A tryptophan in a loop of ribonuclease P protein component 2, from Candidatus Nanohaloarchaea, is the landmark of the site approached here by an antibody Fv. Every structure and binding effect described is a computer prediction, not a measurement.

Target: MKRKIPAERKSQRYIKFKIHSNTDHSLSDIVEEFWSAVHSYMGSKDASQAEPWLIANKFSRQNQEGVIRVNRDFEDDLRTSLILIDKVQGEDAFLSTQDVSGTLRKLD

Starting antibody: VH: EVQLQESGPGLVKPGGSLSLSCAASGFTIDDNDMSWVRQTPERGLEWVAYISRGKNKTYAPSTVKGRFTVSRDNAKNTLYLQMNSLTSEDTAVYYCAASDTEDTPALHYWGQGTLVTVSS VL: DIQMTQSPASLSASVGDRVTITCRASENVFNYLAWYQQKPGKSPKLLVYNRGKLAEGVPSRFSGSGSGTDFSLTISSLQPEDFATYYCQHYLDFPFTFGSGTKLEIK

Backbone model:
Amino acid sequence: MKRKIPAERKSQRYIKFKIHSNTDHSLSDIVEEFWSAVHSYMGSKDASQAEPWLIANKFSRQNQEGVIRVNRDFEDDLRTSLILIDKVQGEDAFLSTQDVSGTLRKLD
Amino acid sequence: EVQLQESGPGLVKPGGSLSLSCAASGFTIDDNDMSWVRQTPERGLEWVAYISRGKNKTYAPSTVKGRFTVSRDNAKNTLYLQMNSLTSEDTAVYYCAASDTEDTPALHYWGQGTLVTVSS
Amino acid sequence: DIQMTQSPASLSASVGDRVTITCRASENVFNYLAWYQQKPGKSPKLLVYNRGKLAEGVPSRFSGSGSGTDFSLTISSLQPEDFATYYCQHYLDFPFTFGSGTKLEIK
Repeated sequence: MKRKIPAERKSQRYIKFKIHSNTDHSLSDIVEEFWSAVHSYMGSKDASQAEPWLIANKFSRQNQEGVIRVNRDFEDDLRTSLILIDKVQGEDAFLSTQDVSGTLRKLD
Repeated sequence: EVQLQESGPGLVKPGGSLSLSCAASGFTIDDNDMSWVRQTPERGLEWVAYISRGKNKTYAPSTVKGRFTVSRDNAKNTLYLQMNSLTSEDTAVYYCAASDTEDTPALHYWGQGTLVTVSS
Repeated sequence: DIQMTQSPASLSASVGDRVTITCRASENVFNYLAWYQQKPGKSPKLLVYNRGKLAEGVPSRFSGSGSGTDFSLTISSLQPEDFATYYCQHYLDFPFTFGSGTKLEIK
């Protein structure tokens, strides 16, 4: 069996986050910090299983908000990884979770 | 079946204006990020307009900013591109395109393209 | 703006060959990269997105690889229907720019 329902329905979580910093950051600025934080907290094995993905087309530079997709079982690990971010491009920053959903549409 | 169909070809003089339309079927344009992409032999493919689903946030690159305006009419399920102050550099095939509603802005669906010629 | 440089500009190969087309970004685009196929007189078709994920219905002989600034599209066993021009595209930040294309001709 390739797919388990309902235990693996969607199998994904979408986490909406906000960047709090004195500077408005681009997606490029945050992507490197995101990957560093994920690998620092989870390690390479868990990060590979979590399959985290920062969704480029849902990033808003104006609102300083974005969306990350992660495998459902790693939602808490991902949220913890985001807490580790304390700088973006050398500027003090932190990320807060705004909302979490099983579908991307609900985070519009 | 998803289909995108651009309005027919257009011929316009330099300095003129043209409005392109793109009728969508098989999906709702309000639920999808929509784009216009143009193509010429000299410059290849160029993303020239973007409109987000639901929020109508738009983008236009510097090459066309202020001259091109993207909009949609959800009741007609139709995307529009208003092109003003046209020059010969705007001669191209124009494609209507849609991104999947998932997690990528990659262009999953493309129209057939329509030729816009700017010539005296 | 991030520039995408494709090579080679054109390529001839025989049915059954393994073909690799490359794409270089002027800045790190991580894995935010897609590949498109365009046949003469047709609109582009998405082949690969997020660097290595195949779009629905795309044959498994196509694969994407690389990351950061250097990317490749590989066709493991060239078929007659693979005659086309191939484009890479990044979508890290606006504007989402395309490479200039690689025309694949089949002998």

Numbering is sequential along each chain. Antibody residues are marked heavy or light, and unmarked residues belong to the target. Initially, light Asn31, Tyr32 and Asn50 gather around that tryptophan, Trp53, while heavy-chain aspartates pair with Lys58, Arg69 and Arg105. Each design modifies the incumbent, the best so far.

The first design is heavy p.Asp103Glu, in CDR-H3, and its predicted binding is stronger than that of the starting antibody. The aspartate forms a salt bridge with Arg69 and packs against Trp53, Ile55 and Arg69. Glutamate gives up the Trp53 packing but keeps the rest and, as the pose shifts, adds packing and a hydrogen bond with Tyr14. Its extra methylene probably lets one carboxylate reach both partners. This becomes the incumbent.

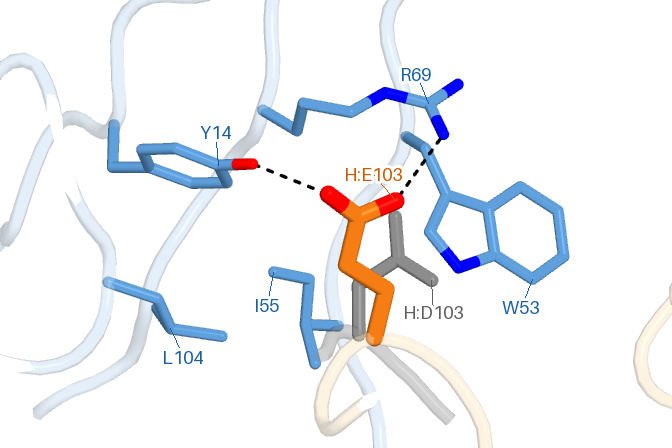
Heavy p.Asp103Glu near Tyr14, Trp53, Ile55 and Arg69, with the old side chain gray, the new one orange and target residues blue. Throughout, dashed lines are the polar contacts of just the one model drawn; the text counts only contacts that most of the models share.

Following light p.Tyr32Pro + p.Asp93Trp, predicted binding is greatly reduced. Light Tyr32, in CDR-L1, lies against Val31, Trp53 and Ala56 and hydrogen-bonds to the Leu54 backbone, whereas light Asp93 only grazes Leu27. The mutant has no reliable pose. Losing the tyrosine is a plausible cause, but the bulky tryptophan may contribute.

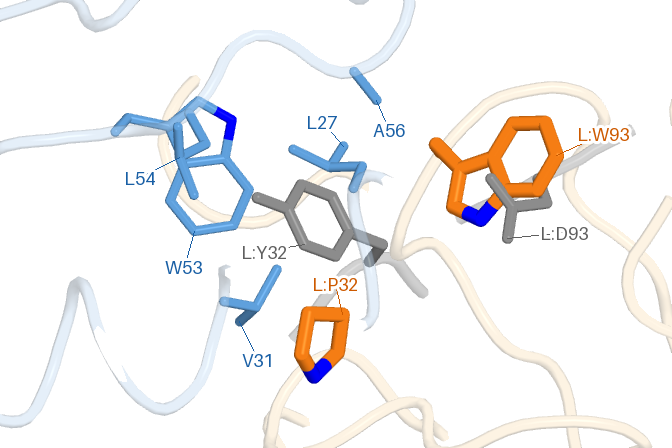
Light p.Tyr32Pro + p.Asp93Trp with Leu27, Val31, Trp53, Leu54 and Ala56.

Heavy p.Tyr50Met + p.Thr104Ser probably leaves the antibody binding far less tightly, as modelled. Both original residues, in CDR-H2 and CDR-H3, brush Asn57, and neither replacement holds a contact. The pose moves, and heavy Glu102 takes over the Tyr14 hydrogen bond from heavy Glu103 while losing its backbone bond with Asn57. One or both original residues may help position CDR-H3.

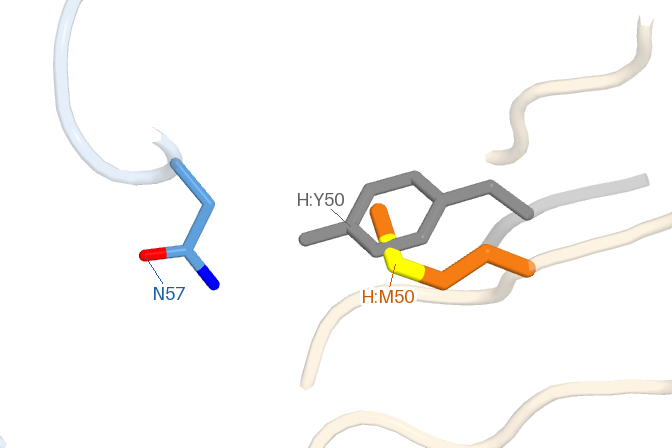
Heavy p.Tyr50Met, one of the paired mutations, beside Asn57.

According to the prediction, heavy p.Pro105Leu binds much worse than the incumbent. Either side chain packs on Asn57, but heavy Glu102 loses its backbone bond with that residue and heavy Arg53 stops packing on Arg105. Proline restricts the backbone, so its likely role is to shape CDR-H3.

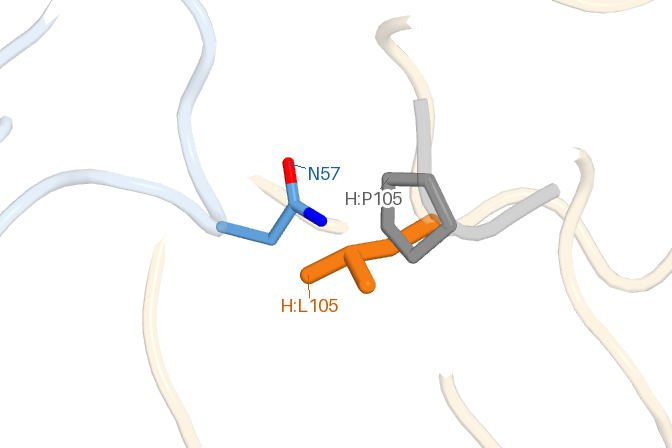
Heavy p.Pro105Leu beside Asn57.

For light p.Leu92Phe, the computed comparison is essentially flat. This CDR-L3 leucine rests on Leu27, and the larger ring also reaches Ser28. In the shifted pose, heavy-chain contacts are gained with Asn57 and Leu104, while heavy Glu103 loses Tyr14 and heavy Glu102 its Asn57 bond. These may cancel out, and the incumbent stays.

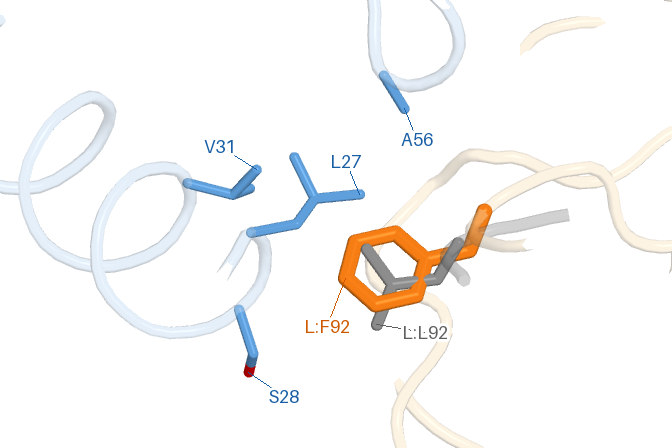
Light p.Leu92Phe with Leu27, Ser28, Val31 and Ala56.

Next comes heavy p.Glu103Ile, whose predicted binding is weaker than the incumbent's. The Arg69 salt bridge and the contacts with Tyr14, Trp53 and Ile55 disappear, leaving a backbone hydrogen bond with Arg69 in an altered pose. A hydrocarbon side chain cannot answer arginine's charge or bond to tyrosine's hydroxyl, which probably explains the loss.

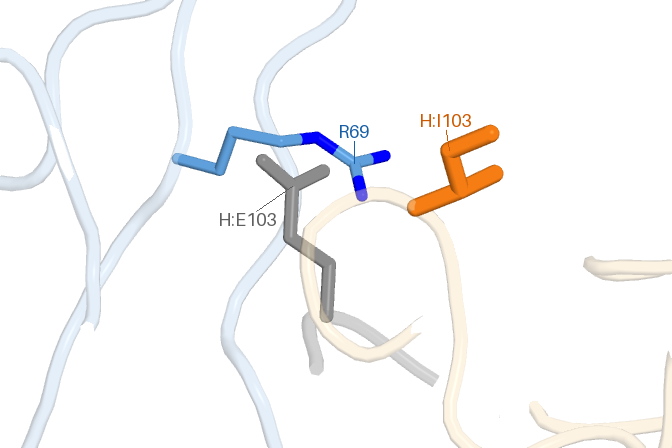
Heavy p.Glu103Ile near Arg69, with the earlier antibody laid onto the new pose.

With heavy p.His108Met + light p.Tyr91Leu, predicted binding is enhanced. Heavy position 108, in CDR-H3, has no lasting target contact either way, and light position 91, in CDR-L3, merely skims Ala56 before and after. Light Asp93 gains packing on Leu27, while heavy Glu103 loses a backbone bond with Trp53. The contacts do not explain the gain. Both mutations are carried forward.

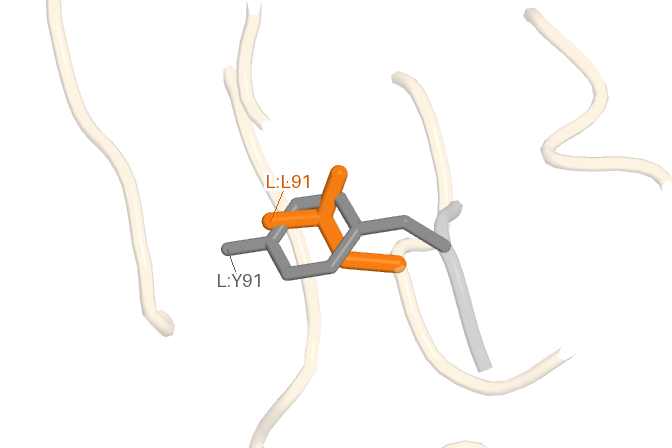
Light p.Tyr91Leu, with no target residue near enough to draw.

In the model, heavy p.Glu102Asp + light p.Phe96Tyr probably makes the antibody bind more tightly. The shorter CDR-H3 acid preserves the Arg105 salt bridge, the packing on Leu104 and Arg105, and the backbone bond with Asn57. In CDR-L3, the tyrosine just reaches Asn57, where phenylalanine had no stable contact. A more constrained acid or the added hydroxyl could help, but neither is tested alone. The pair joins the incumbent.

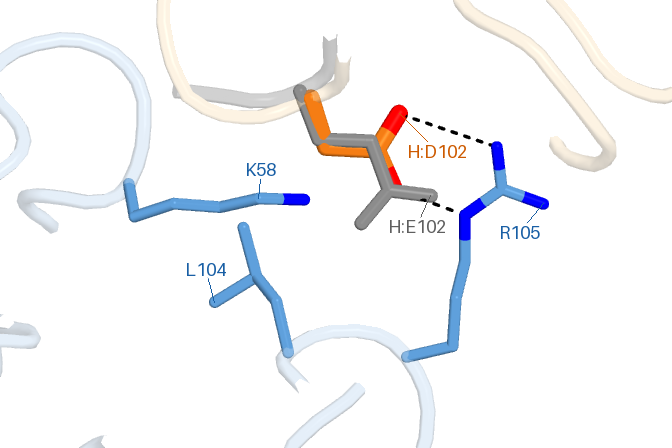
Heavy p.Glu102Asp with Lys58, Leu104 and Arg105.

The prediction has light p.Tyr49Phe + p.Leu92Ile binding worse than the incumbent. Light framework position 49 stays clear of the target. The isoleucine adds Ser28 to the Leu27 contact, and light Asp93 hydrogen-bonds to Ser28, but heavy Asp102 no longer packs on Arg105. New contacts need not bring a net gain, and either mutation could be responsible.

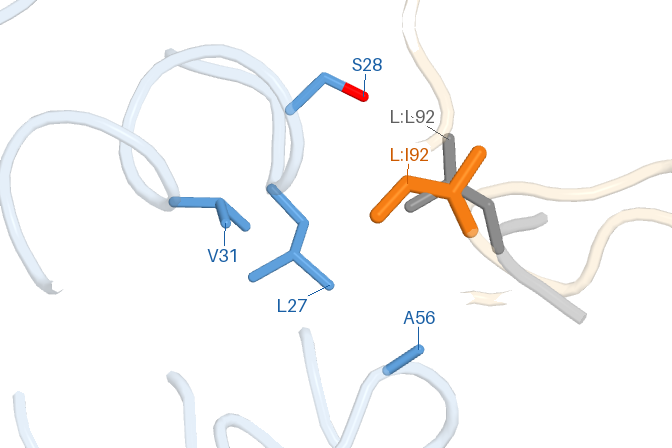
Light p.Leu92Ile with Leu27, Ser28, Val31 and Ala56.

For heavy p.Thr101Ile + light p.Tyr49Trp, the computed outcome is negative for binding. Neither position engages the target steadily, before or after, yet heavy Asp102 loses its Asn57 bond and its Arg105 packing. The added bulk at either position may disturb CDR-H3 indirectly.

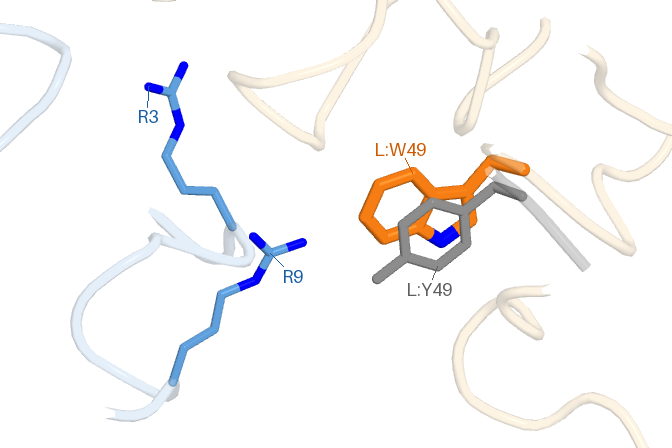
Light p.Tyr49Trp with Arg3 and Arg9.

Heavy p.Thr101Ser is assessed alone, and its predicted binding is weaker than the incumbent's. Serine makes glancing contact with Asn57 and Leu104, which threonine does not, but the pose shifts and heavy Asp102 loses the same contacts as in the previous design. Threonine's combination of branching and a hydroxyl may be what holds its neighbour in place.

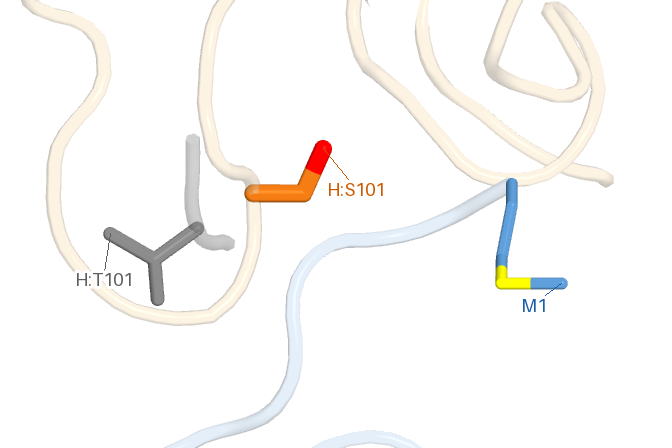
Heavy p.Thr101Ser with Met1.

Following light p.Asp93Glu, predicted binding is enhanced. The CDR-L3 aspartate has no persistent contact in the incumbent, and the longer glutamate only brushes Leu27. So faint a contact does not account for the improvement. This design becomes the incumbent.

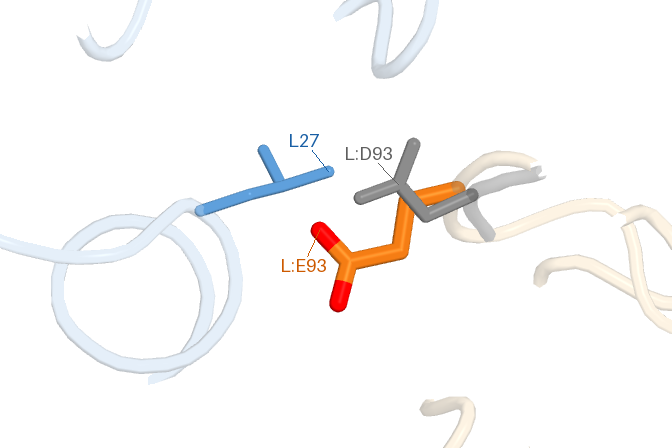
Light p.Asp93Glu beside Leu27.

Light p.Tyr32Phe probably leaves the antibody binding far less tightly, according to the model. The ring still packs on Trp53 and Ala56, and now on Leu54, but the Val31 contact and the hydrogen bond to the Leu54 backbone vanish. The pose shifts and heavy-chain contacts rearrange around Asn57, Lys58 and Arg105. Since only a hydroxyl is removed, its bond appears to fix the ring, and with it the antibody, in position.

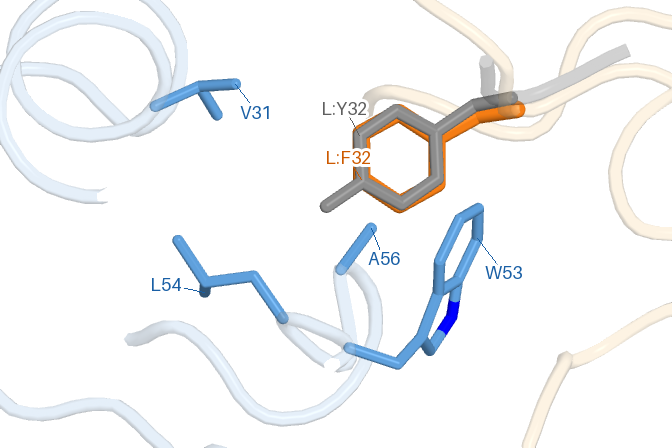
Light p.Tyr32Phe with Val31, Trp53, Leu54 and Ala56.

Heavy p.Lys55His is predicted to bind about as well as the incumbent. Neither residue at this CDR-H2 position has a sustained target contact, so the lysine's charge seems dispensable. The mutation is not kept.

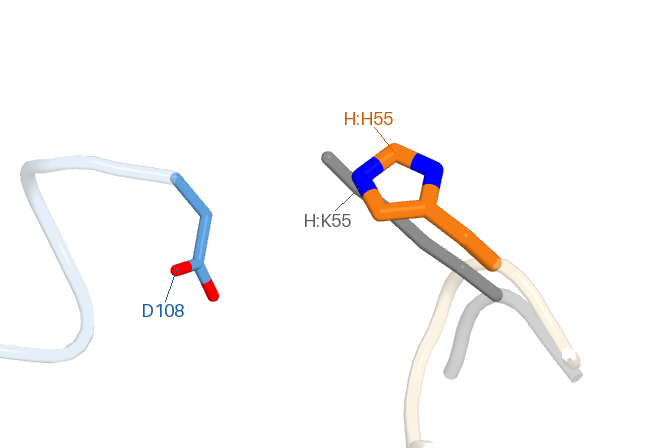
Heavy p.Lys55His with Asp108 of the target.

Computed against the incumbent, heavy p.Lys55Tyr is roughly flat for binding. The larger ring also finds no regular partner, suggesting a tolerant position outside the interface. Lysine stays.

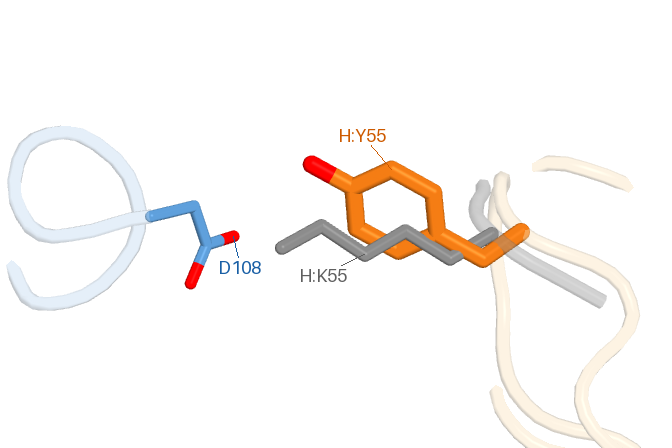
Heavy p.Lys55Tyr with Asp108 of the target.

For heavy p.Phe27Thr, predicted binding is weaker than the incumbent's. Neither side chain at this CDR-H1 position holds the target, but the pose moves, and heavy Asp102 loses its Arg105 salt bridge and its Asn57 bond. An aromatic ring here commonly supports the loop from within, so a small polar replacement may unsettle the surrounding structure.

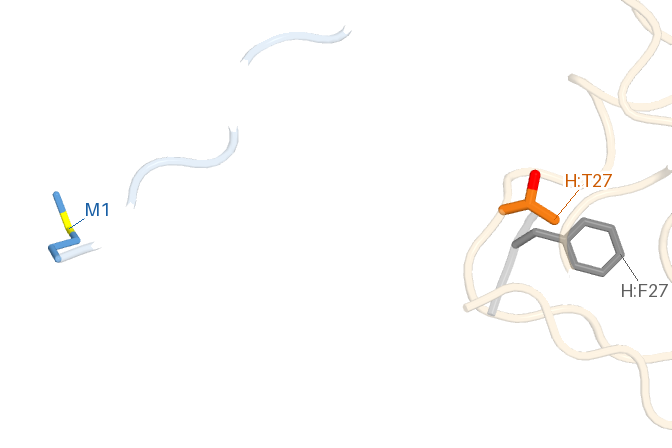
Heavy p.Phe27Thr with Met1.

The best design overall combines heavy p.Glu102Asp + p.Asp103Glu + p.His108Met with light p.Tyr91Leu + p.Asp93Glu + p.Phe96Tyr. It is predicted to bind far better than the starting antibody, with a confidently modelled interface.

Final antibody: VH: EVQLQESGPGLVKPGGSLSLSCAASGFTIDDNDMSWVRQTPERGLEWVAYISRGKNKTYAPSTVKGRFTVSRDNAKNTLYLQMNSLTSEDTAVYYCAASDTDETPALMYWGQGTLVTVSS VL: DIQMTQSPASLSASVGDRVTITCRASENVFNYLAWYQQKPGKSPKLLVYNRGKLAEGVPSRFSGSGSGTDFSLTISSLQPEDFATYYCQHLLEFPYTFGSGTKLEIK

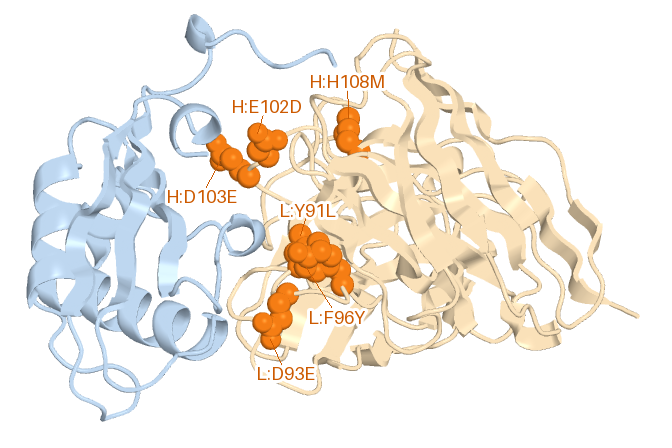
The whole final complex, with the target pale blue, the antibody pale orange and side chains that differ from the start as orange spheres.

For this target, the predictions favor acids facing the arginines: the long heavy Glu103 for Arg69 and Tyr14, and heavy Asp31 and Asp102 for Arg105. Beside Trp53 they favor light Tyr32, with its hydroxyl bonded to the Leu54 backbone. Light Phe30 and Leu92 supply hydrophobic cover for Val31 and Leu27, and phenylalanine is tolerated at light 92. Glutamate is preferred to aspartate at light 93, for unclear reasons.

They also favor keeping the apparent supports, heavy Phe27, Thr101 and Pro105, and caution against replacing heavy Tyr50 and Thr104 together, whereas heavy 55 accepts varied side chains. The changes to avoid are a hydrophobic substitute for the acid at heavy 103, loss of the hydroxyl at light 32, and mutations likely to reshape CDR-H3 where it meets Asn57 and Arg105.